# Reviewing side-chain replacements in a nanobody against a Pseudomonas DUF1652 protein

The binder covered a surface made of a strand, the helices beside it and a loop near the end of the target chain. The target was a DUF1652 domain-containing protein from an unclassified Pseudomonas, possibly one domain of a larger protein, and the binder was a 114-residue nanobody. All structures and outcomes here were computed, and none was measured in an experiment.

Target sequence: MFLSALELRNIIESSFLPKRCQCTLSPELSMTVKVYADSQTDNLDLFVTGIDASGLNGCREINELVAQLRTRQHQPHPMDFQPQPRMSKAL

Starting nanobody sequence: QVQLVESGGGLVQAGGSLRLSCAASGSLFRFFTMGWYRQAPGKQRELVAAIGSLGRTTYADSVKGRFTLSRDNAKNTVYLQMNSLKPEDTAVYYCNVLNSDDYWGQGTQVTVSS

This is the structural model for those sequences.
Amino acid sequence: MFLSALELRNIIESSFLPKRCQCTLSPELSMTVKVYADSQTDNLDLFVTGIDASGLNGCREINELVAQLRTRQHQPHPMDFQPQPRMSKAL
Amino acid sequence: QVQLVESGGGLVQAGGSLRLSCAASGSLFRFFTMGWYRQAPGKQRELVAAIGSLGRTTYADSVKGRFTLSRDNAKNTVYLQMNSLKPEDTAVYYCNVLNSDDYWGQGTQVTVSS
């Protein structure tokens, strides 16, 4: 076992400071990552669900995931797999 | 826009085979658990098979031994090989990220005649 659920969540959430990030894991190790646009609203910069945390078996995999999440965070794009994320989707 | 495109459905006689494909866009595909679901008329959508990021598969009891799920992360694609098809397998088949409730494509129709 590479990291505990708490350690993995802390690493992911810390990767987006100073923005607020909420990382949750289900008992089946399905990960959801939310990054908020600012501290005063619930507007999301990033909302990704369905990440398989059981595949995050090393620092390389975690670093690659964070890099891809940051790339998506900074792209203006419509819906991914989330047809109605609160504010991160629309044109 | 990220999309999932299902294909490979059709009409087939009982005992036959079909291979479904799901092509995805986006750089996070290899990190997702992907699932195939099906919905017959008048029924709720049900999970048929799922494949994790490392290739581990799970199957509904009704399809074990007949269906095989695989993925090709270089092509952002999952494949569902369906063998020994039965009339009760008739449904619209959808792919999605496992446990995502919010986005569904049009699916691909599978019709198995007896």
């Amino acid at each position: 076992m590479f990291l505990s659920a708490l350690e993995l969540r802390n690493i992911i959430e810390s990767s987006f400071l100073p923005k607020r990030c909420q990382c949750t894991l289900s008992p089946e190790l399905s990960m959801t990552v939310k990054v908020y646009a600012d501290s005063q609203t619930d507007n999301l910069d990033l909302f990704v669900t369905g990440i398989d945390a059981s595949g995050l078996n090393g620092c390389r995999e975690i670093n690659e995931l964070v890099a891809q999440l940051r790339t998506r965070q900074h792209q203006p794009h419509p819906m991914d797999f989330q047809p109605q994320p609160r504010m991160s989707k629309a044109l | 826009q990220v999309q999932l495109v299902e294909s490979g459905g059709g009409l087939v006689q009982a005992g036959g085979s079909l291979r479904l494909s799901c092509a995805a866009s986006g750089s996070l595909f290899r990190f997702f658990t992907m699932g195939w679901y099906r919905q017959a008329p008048g029924k709720q959508r049900e999970l048929v098979a799922a494949i994790g990021s490392l290739g581990r598969t799970t199957y509904a009891d009704s399809v074990k031994g007949r269906f095989t799920l695989s993925r090709d992360n270089a092509k952002n694609t999952v494949y569902l090989q369906m063998n020994s098809l039965k009339p009760e397998d008739t449904a619209v088949y959808y792919c999605n990220v496992l446990n995502s409730d919010d986005y569904w494509g049009q699916g691909t129709q599978v019709t198995v005649s007896s």

Numbering runs sequentially along each chain, without an antibody scheme. In the starting model, the binder's Phe31 and Thr33 made backbone hydrogen bonds to the target's Asp52 and Gly50. The rest of CDR1 reached across the strand and the neighbouring helix, CDR2 sat around the end of the strand, and CDR3 met the loop at the target's Phe81. All replacements were made in the binder.

## Round 1: arginine in place of Ser27

Scoring the Arg27 variant suggested essentially unchanged binding, and the starting design stayed. In CDR1, serine had touched the target's Gln68 and hydrogen-bonded to it. Arginine kept the contact without the bond, so that bond appeared dispensable.

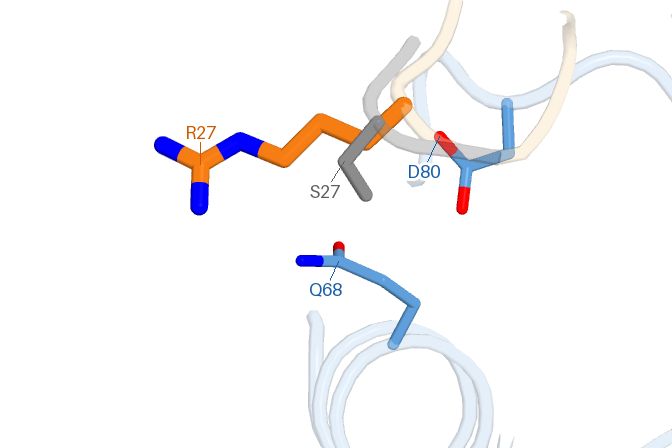
Arginine in place of Ser27 near Gln68 and Asp80, with the old side chain gray, the new one orange and target residues blue. The close-ups each come from a single predicted structure, whose polar contacts are dashed; the description keeps to bonds found in a majority of the models.

## Round 2: asparagine in place of Phe31, aspartate in place of Phe32, arginine in place of Ser53

This variant was predicted to bind far less strongly than the best design so far and was dropped. It could not be placed reliably on the target. The two CDR1 rings had covered the target's Val48, Ile51, Leu56 and Leu65, greasy residues poorly suited to polar partners. Ser53 in CDR2 had also hydrogen-bonded to the target's Asp52, so no single replacement could be blamed.

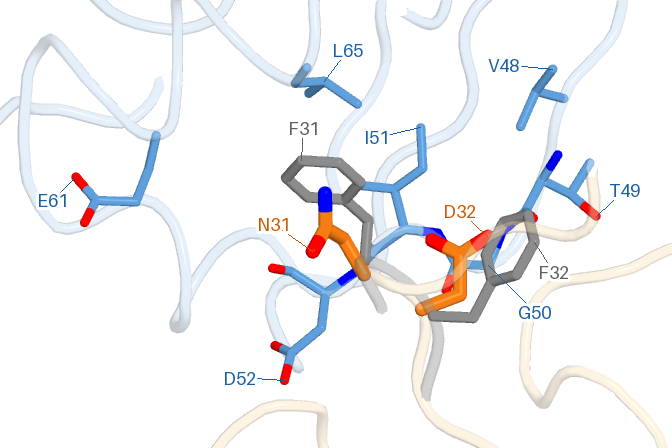
Asparagine in place of Phe31 and aspartate in place of Phe32, laid onto the earlier pose near the target's Val48, Ile51 and Leu65.

## Round 3: histidine in place of Asn99

With His99, interaction with the target was expected to be largely unaffected, and the replacement was not kept. The binder settled differently, but neither side chain at this CDR3 position held a consistent contact with the target.

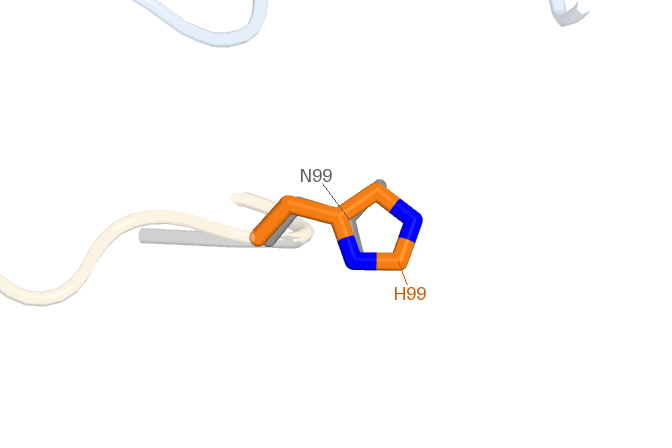
Histidine in place of Asn99, with no target residue close enough to draw.

## Round 4: asparagine in place of Gly26, serine in place of Gly52, tyrosine in place of Ser53

Modelling these replacements suggested much poorer binding, with no dependable placement, and they were discarded. Gly26 in CDR1 had grazed the target's Arg72, while the binder's Gly52 and Ser53 had sat by the target's Asp52. Larger side chains may have crowded that spot or bent the loops, since glycine permits backbone shapes that other residues resist.

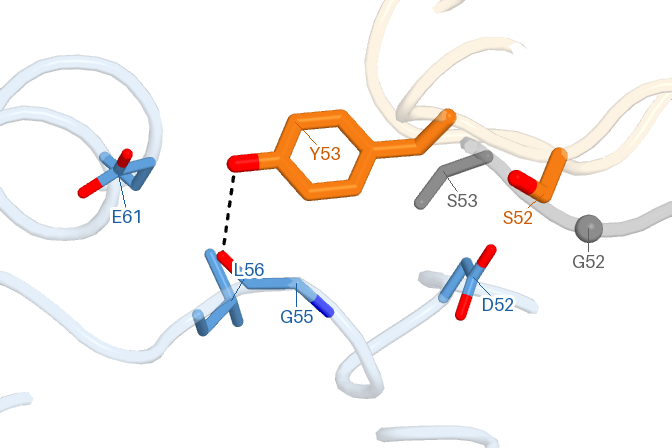
Tyrosine in place of Ser53 and serine in place of Gly52, near the target's Asp52, Gly55 and Leu56.

## Round 5: aspartate in place of Ser27, valine in place of Leu28, tryptophan in place of Tyr103

The predicted binding of this variant was far weaker than that of the best design so far, which stayed. Its position on the target was uncertain. Leu28 in CDR1 had nestled among the target's Val48, Gln68, Leu69 and Arg72, and the shorter valine may have fitted badly. The replacements beside it and in CDR3, where Tyr103 had only skimmed the target's loop, could also have contributed.

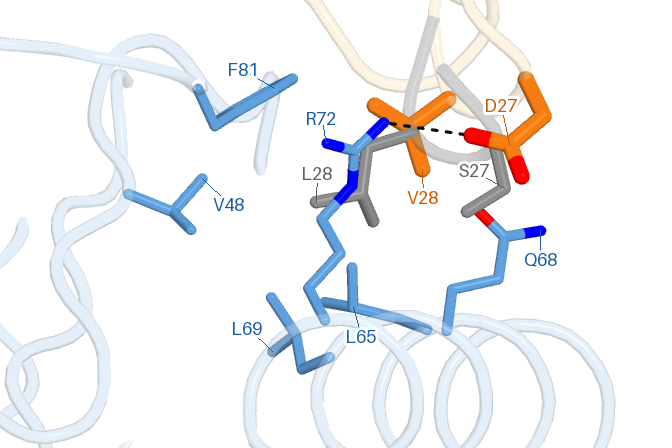
Valine in place of Leu28 and aspartate in place of Ser27, near the target's Val48, Gln68, Leu69 and Arg72.

## Round 6: histidine in place of Gly52, tryptophan in place of Asn96, isoleucine in place of Val97

Under these replacements, the modelled interaction was heavily disfavoured, and none was retained. No trustworthy complex emerged. The binder's Gly52 had lain close to the target's Asp52, and in CDR3 Asn96 had brushed the target's Phe81 while Val97 rested against it and Gly50. Each replacement added bulk, so crowding was plausible.

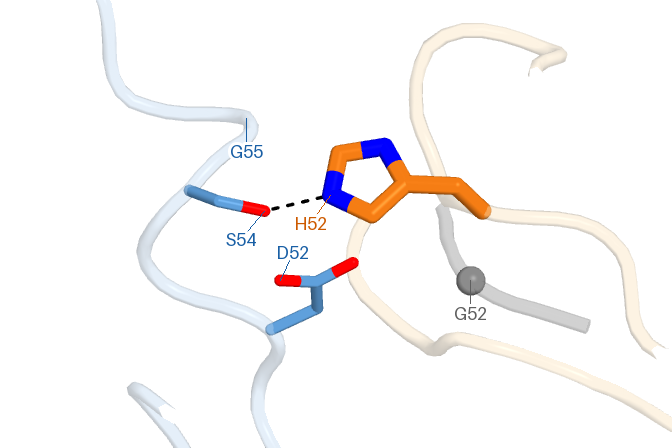
Histidine in place of Gly52, beside the target's Asp52, Ser54 and Gly55.

## Round 7: isoleucine in place of Leu28

Scoring Ile28 alone suggested far poorer binding, so leucine stayed. The variant had no reliable placement. Isoleucine matches leucine in size and greasiness but branches nearer the backbone, which implied that shape mattered in the hollow between the target's Val48 and Leu69.

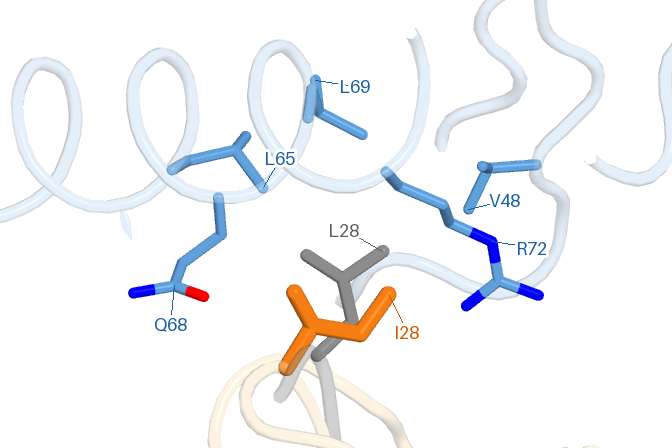
Isoleucine in place of Leu28, among the target's Val48, Leu65, Gln68, Leu69 and Arg72.

## Round 8: leucine in place of Phe31, tyrosine in place of Arg56, tryptophan in place of Tyr103

This variant was computed to bind much less strongly than the best design so far and was set aside. Its docking was too uncertain to give contacts. Leucine offered less surface than the ring that had covered the target's Leu56, Glu64 and Leu65, and the binder's Arg56 in CDR2 had hydrogen-bonded to the target's Ser54. Neither change was separated from the bulkier Trp103.

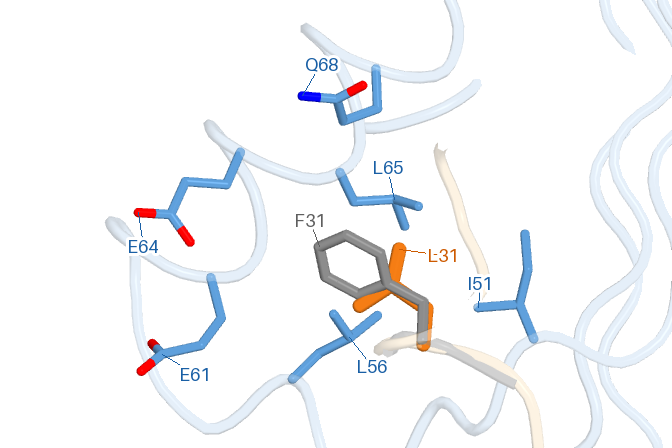
Leucine in place of Phe31, laid onto the earlier pose near the target's Leu56, Glu64 and Leu65.

## Round 9: isoleucine in place of Phe32

With Ile32, interaction with the target was predicted to be favoured, and this became the best design so far. Isoleucine kept the ring's contacts with the target's Gly50, Ile51 and Phe81 but gave up Val48. The binder's Phe29 now met the target's Phe81, while Val97 left Gly50. A more compact hydrophobic side chain may have let CDR1 sit more comfortably against the strand.

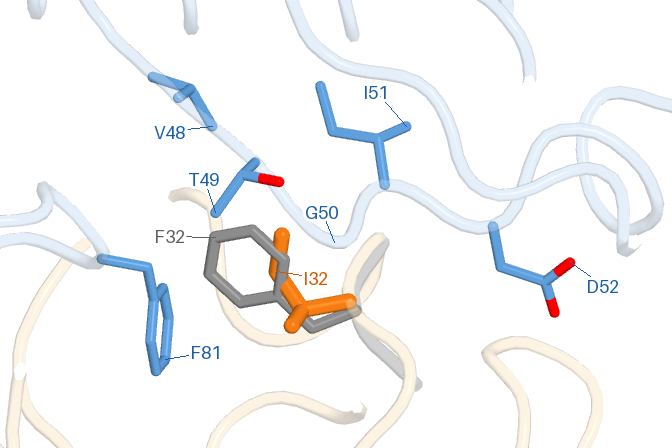
Isoleucine in place of Phe32, near the target's Val48, Gly50, Ile51 and Phe81.

## Round 10: isoleucine in place of Leu28, asparagine in place of Thr58, leucine in place of Asp102

Modelling this set suggested poorer binding, and it was not adopted. Ile28 touched the target's Gln68, Leu69 and Arg72 but lacked leucine's contact with Val48, consistent with a mismatch in shape. In CDR3, Leu102 reached the target's Phe81, where aspartate had only skirted the loop. The binder's position 58 in CDR2 stayed out of the interface.

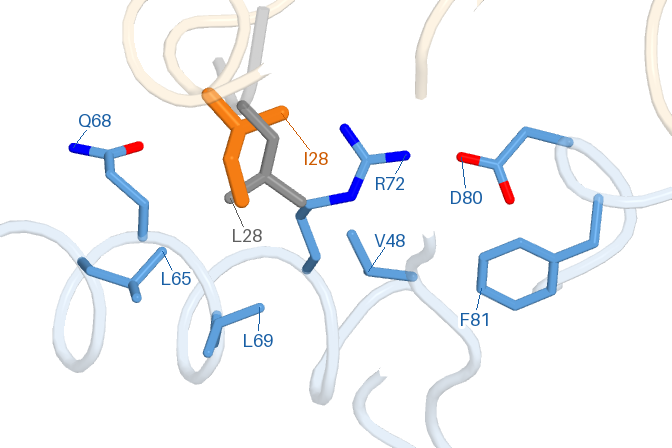
Isoleucine in place of Leu28, near the target's Val48, Gln68, Leu69 and Arg72.

## Round 11: valine in place of Tyr103

The Val103 variant was predicted to bind about as strongly as the best design so far, which stayed. Tyrosine had held no lasting contact, and valine merely grazed the target's Arg86. The binder moved, and its Phe29, Ile32 and Val97 all left the target's Phe81, with surprisingly little consequence.

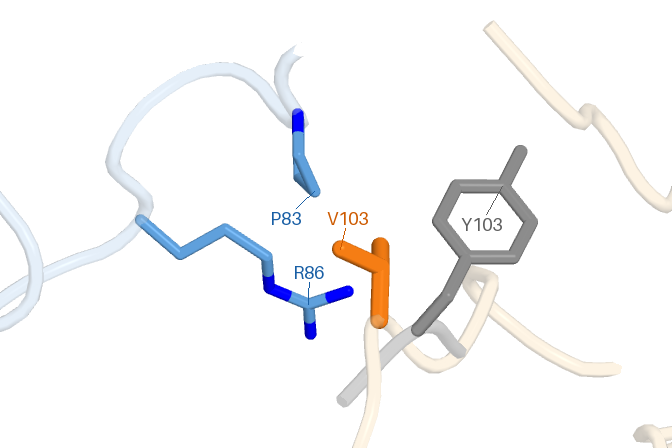
Valine in place of Tyr103, near the target's Pro83 and Arg86.

## Round 12: leucine in place of Phe29

With Leu29 in CDR1, the modelled interaction was disfavoured, so phenylalanine stayed. Leucine did not keep the ring's contact with the target's Phe81. As the binder shifted, Ile32 and Val97 also left that residue, and Ser27 traded its hydrogen bond to the target's Gln68 for simple contact. Similar losses had been tolerated before, so the contacts did not fully explain this result.

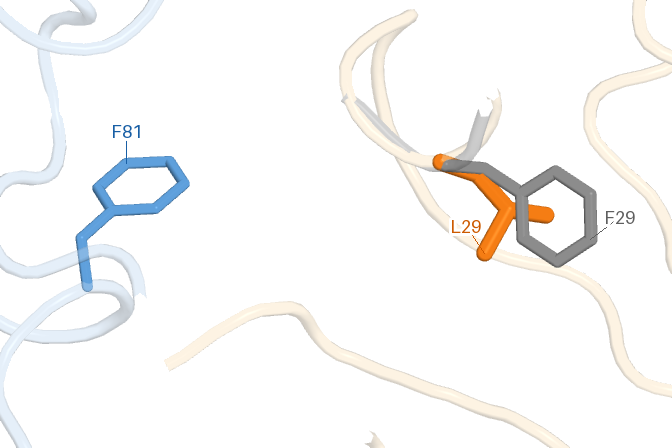
Leucine in place of Phe29, beside the target's Phe81.

## Round 13: arginine in place of Ser27, lysine in place of Leu98, tyrosine in place of Ser100

Scoring these replacements suggested far better binding, and all three joined Ile32 in the best design so far. In CDR3, Ser100 had been out of contact, whereas tyrosine lay against the target's Phe47, Thr49 and Pro83, a surface well suited to a flat ring. The binder's Val97 gained the target's Thr49 and Gln82, although Phe29 left Phe81. Arg27 again touched the target's Gln68 without a hydrogen bond, and position 98 remained clear of the target. Tyrosine made the most visible difference, but this round did not isolate it.

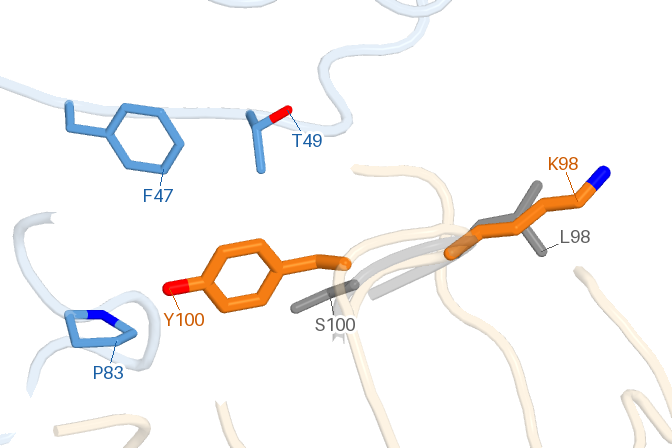
Tyrosine in place of Ser100 and lysine in place of Leu98, with the target's Phe47, Thr49 and Pro83.

## Round 14: asparagine in place of Thr33, asparagine in place of Ser53, lysine in place of Val97

Predicted binding fell far below that of the best design so far, and the variant was dropped without a credible placement. Thr33 and Ser53 had hydrogen-bonded to the target's Gly50 and Asp52, respectively. Lysine also put a charge where Val97 had fitted among the target's Thr49, Phe81 and Gln82. Any of these disturbances could have been responsible.

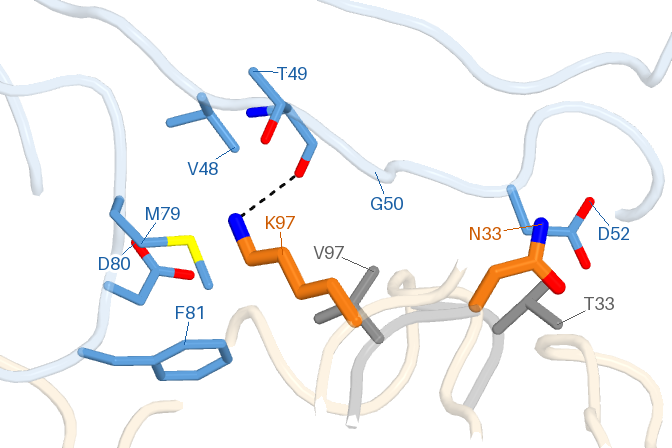
Lysine in place of Val97 and asparagine in place of Thr33, near the target's Thr49, Gly50 and Phe81.

## Round 15: asparagine in place of Tyr100

Under Asn100, interaction with the target was expected to be disfavoured, so tyrosine stayed. The small amide lost the target's Phe47 and Thr49 and only brushed Gln82 and Pro83. The binder shifted, and its Gln3, Leu4 and Val97 lost contacts with the target's loop. This single replacement supported a real contribution from tyrosine, probably through its broad ring.

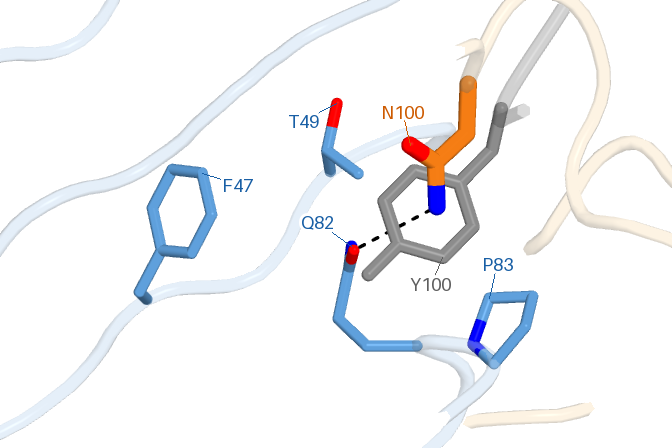
Asparagine in place of Tyr100, near the target's Phe47, Thr49, Gln82 and Pro83.

## Round 16: tyrosine in place of Ile32

Modelling Tyr32 suggested much poorer binding, and isoleucine was kept. Tyrosine reached the target's Val48 and hydrogen-bonded to Arg72 but lost Phe81. The binder's Leu28 lost the target's Arg72, Gln3 lost Met79, and Val97 moved from Thr49 to Gly50. As with the original phenylalanine, a ring seemed to fit less well than isoleucine, and the new hydrogen bond did not compensate.

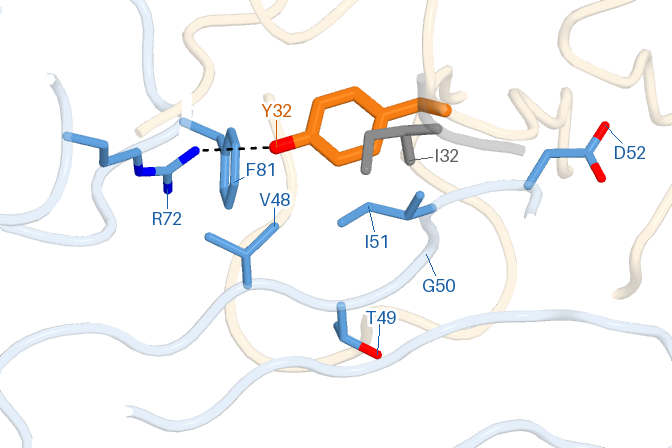
Tyrosine in place of Ile32, near the target's Val48, Ile51, Arg72 and Phe81.

## Round 17: threonine in place of Gly52, aspartate in place of Ser53, phenylalanine in place of Tyr103

This variant was predicted to bind far less strongly than the best design so far and was discarded. No arrangement on the target was convincing. The CDR2 replacements added bulk and a like charge beside the target's Asp52, either of which might have upset the hydrogen bonding there. Tyr103 had only glanced the target's Pro83.

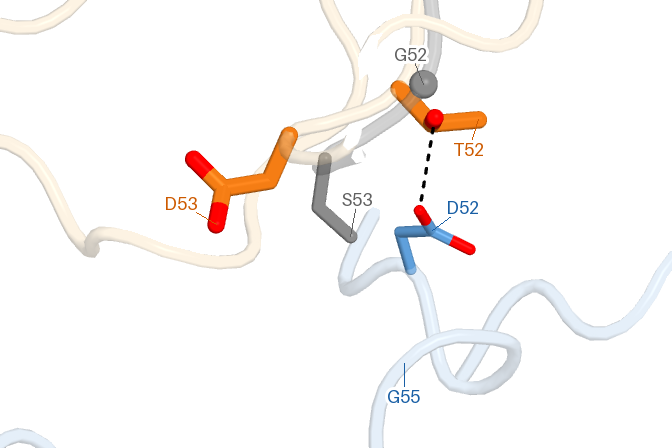
Aspartate in place of Ser53 and threonine in place of Gly52, beside the target's Asp52 and Gly55.

## Round 18: threonine in place of Arg27, methionine in place of Leu28, arginine in place of Phe31

With these replacements, the computed interaction was strongly disfavoured, and none was carried forward. Met28 kept leucine's partners, while Thr27 made only glancing contacts. Arg31 retained the backbone bond to the target's Asp52 and hydrogen-bonded to Gln68, but left Leu56 and Glu64. Losing that aromatic cover was a plausible cause, though not an isolated one. Tyr100 gained a hydrogen bond to the target's Phe81 backbone as Gln3 and Val97 lost loop contacts.

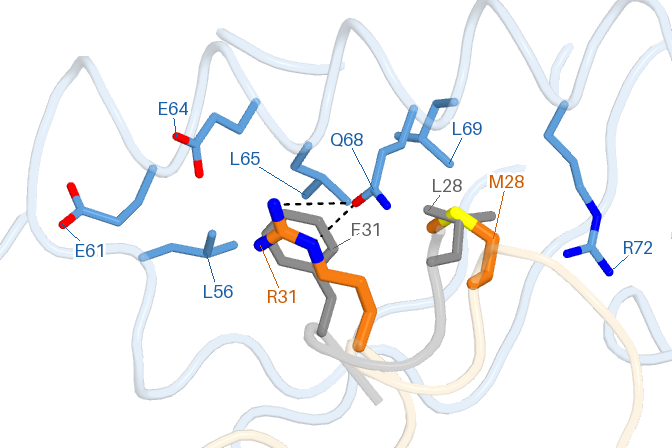
Arginine in place of Phe31 and methionine in place of Leu28, near the target's Leu56, Glu64, Leu65 and Gln68.

## Round 19: valine in place of Ile32, tyrosine in place of Leu54, valine in place of Tyr100

Scoring this set suggested far poorer binding, and the best design so far stayed. Val32 kept isoleucine's partners, and Tyr54 in CDR2 still touched the target's Gly55. Val100, however, only grazed the target's Thr49 and lost Phe47 and Pro83. The binder's Leu4, Phe31 and Val97 also each lost a partner. Removing the ring at position 100 probably contributed, as it had with asparagine.

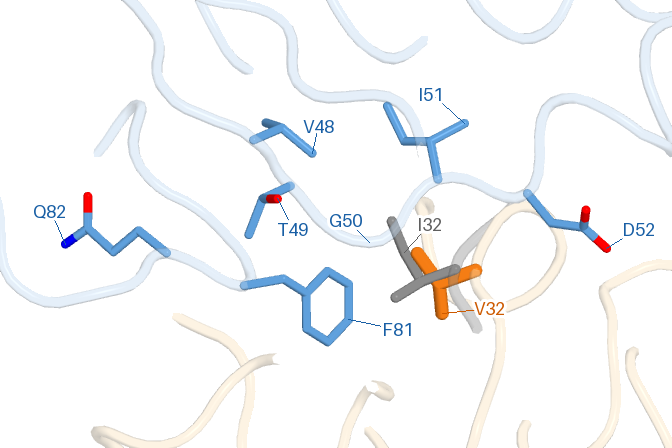
Valine in place of Ile32, near the target's Gly50, Ile51 and Phe81.

## The resulting design and the target's preferences

The best design overall came from round 13 and carried Arg27, Ile32, Lys98 and Tyr100. It was predicted to bind far better than the starting nanobody, with a confidently modelled interface. Its framework also met the target's loop, with Val2, Leu4 and Ala24 against Phe81, and Gln3 and Ser25 hydrogen-bonded to the backbone of Asp80 and Met79.

Final nanobody sequence: QVQLVESGGGLVQAGGSLRLSCAASGRLFRFITMGWYRQAPGKQRELVAAIGSLGRTTYADSVKGRFTLSRDNAKNTVYLQMNSLKPEDTAVYYCNVKNYDDYWGQGTQVTVSS

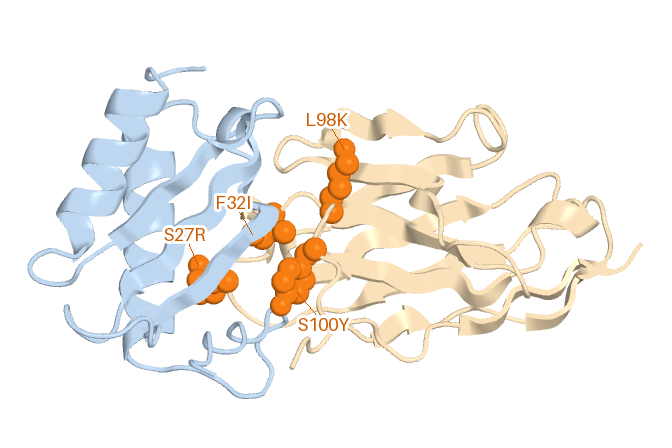
The whole final complex, with the target pale blue, the binder pale orange and side chains that differ from the start as orange spheres.

The predictions favoured hydrophobic side chains of particular shapes around the backbone bonds from the binder's Phe31 and Thr33 to the target's strand. Single replacements gave the firmest evidence. They favoured leucine over isoleucine at binder position 28, against the target's Val48 and Leu69, and isoleucine over an aromatic ring at 32, against Gly50 and Ile51. They also favoured tyrosine over asparagine at 100, across the target's Phe47, Thr49 and Pro83, and phenylalanine over leucine at 29.

Combined replacements gave weaker support for keeping the binder's Phe31 over the target's Leu56 and Leu65, its small Gly52 and Ser53 beside the target's Asp52, and its Val97 near the target's Phe81. Binder positions 27, 99 and 103 tolerated the single replacements tried. The predictions argued against crowding the target's Asp52, putting charges on its greasy patches, or giving up a close hydrophobic fit for an extra hydrogen bond.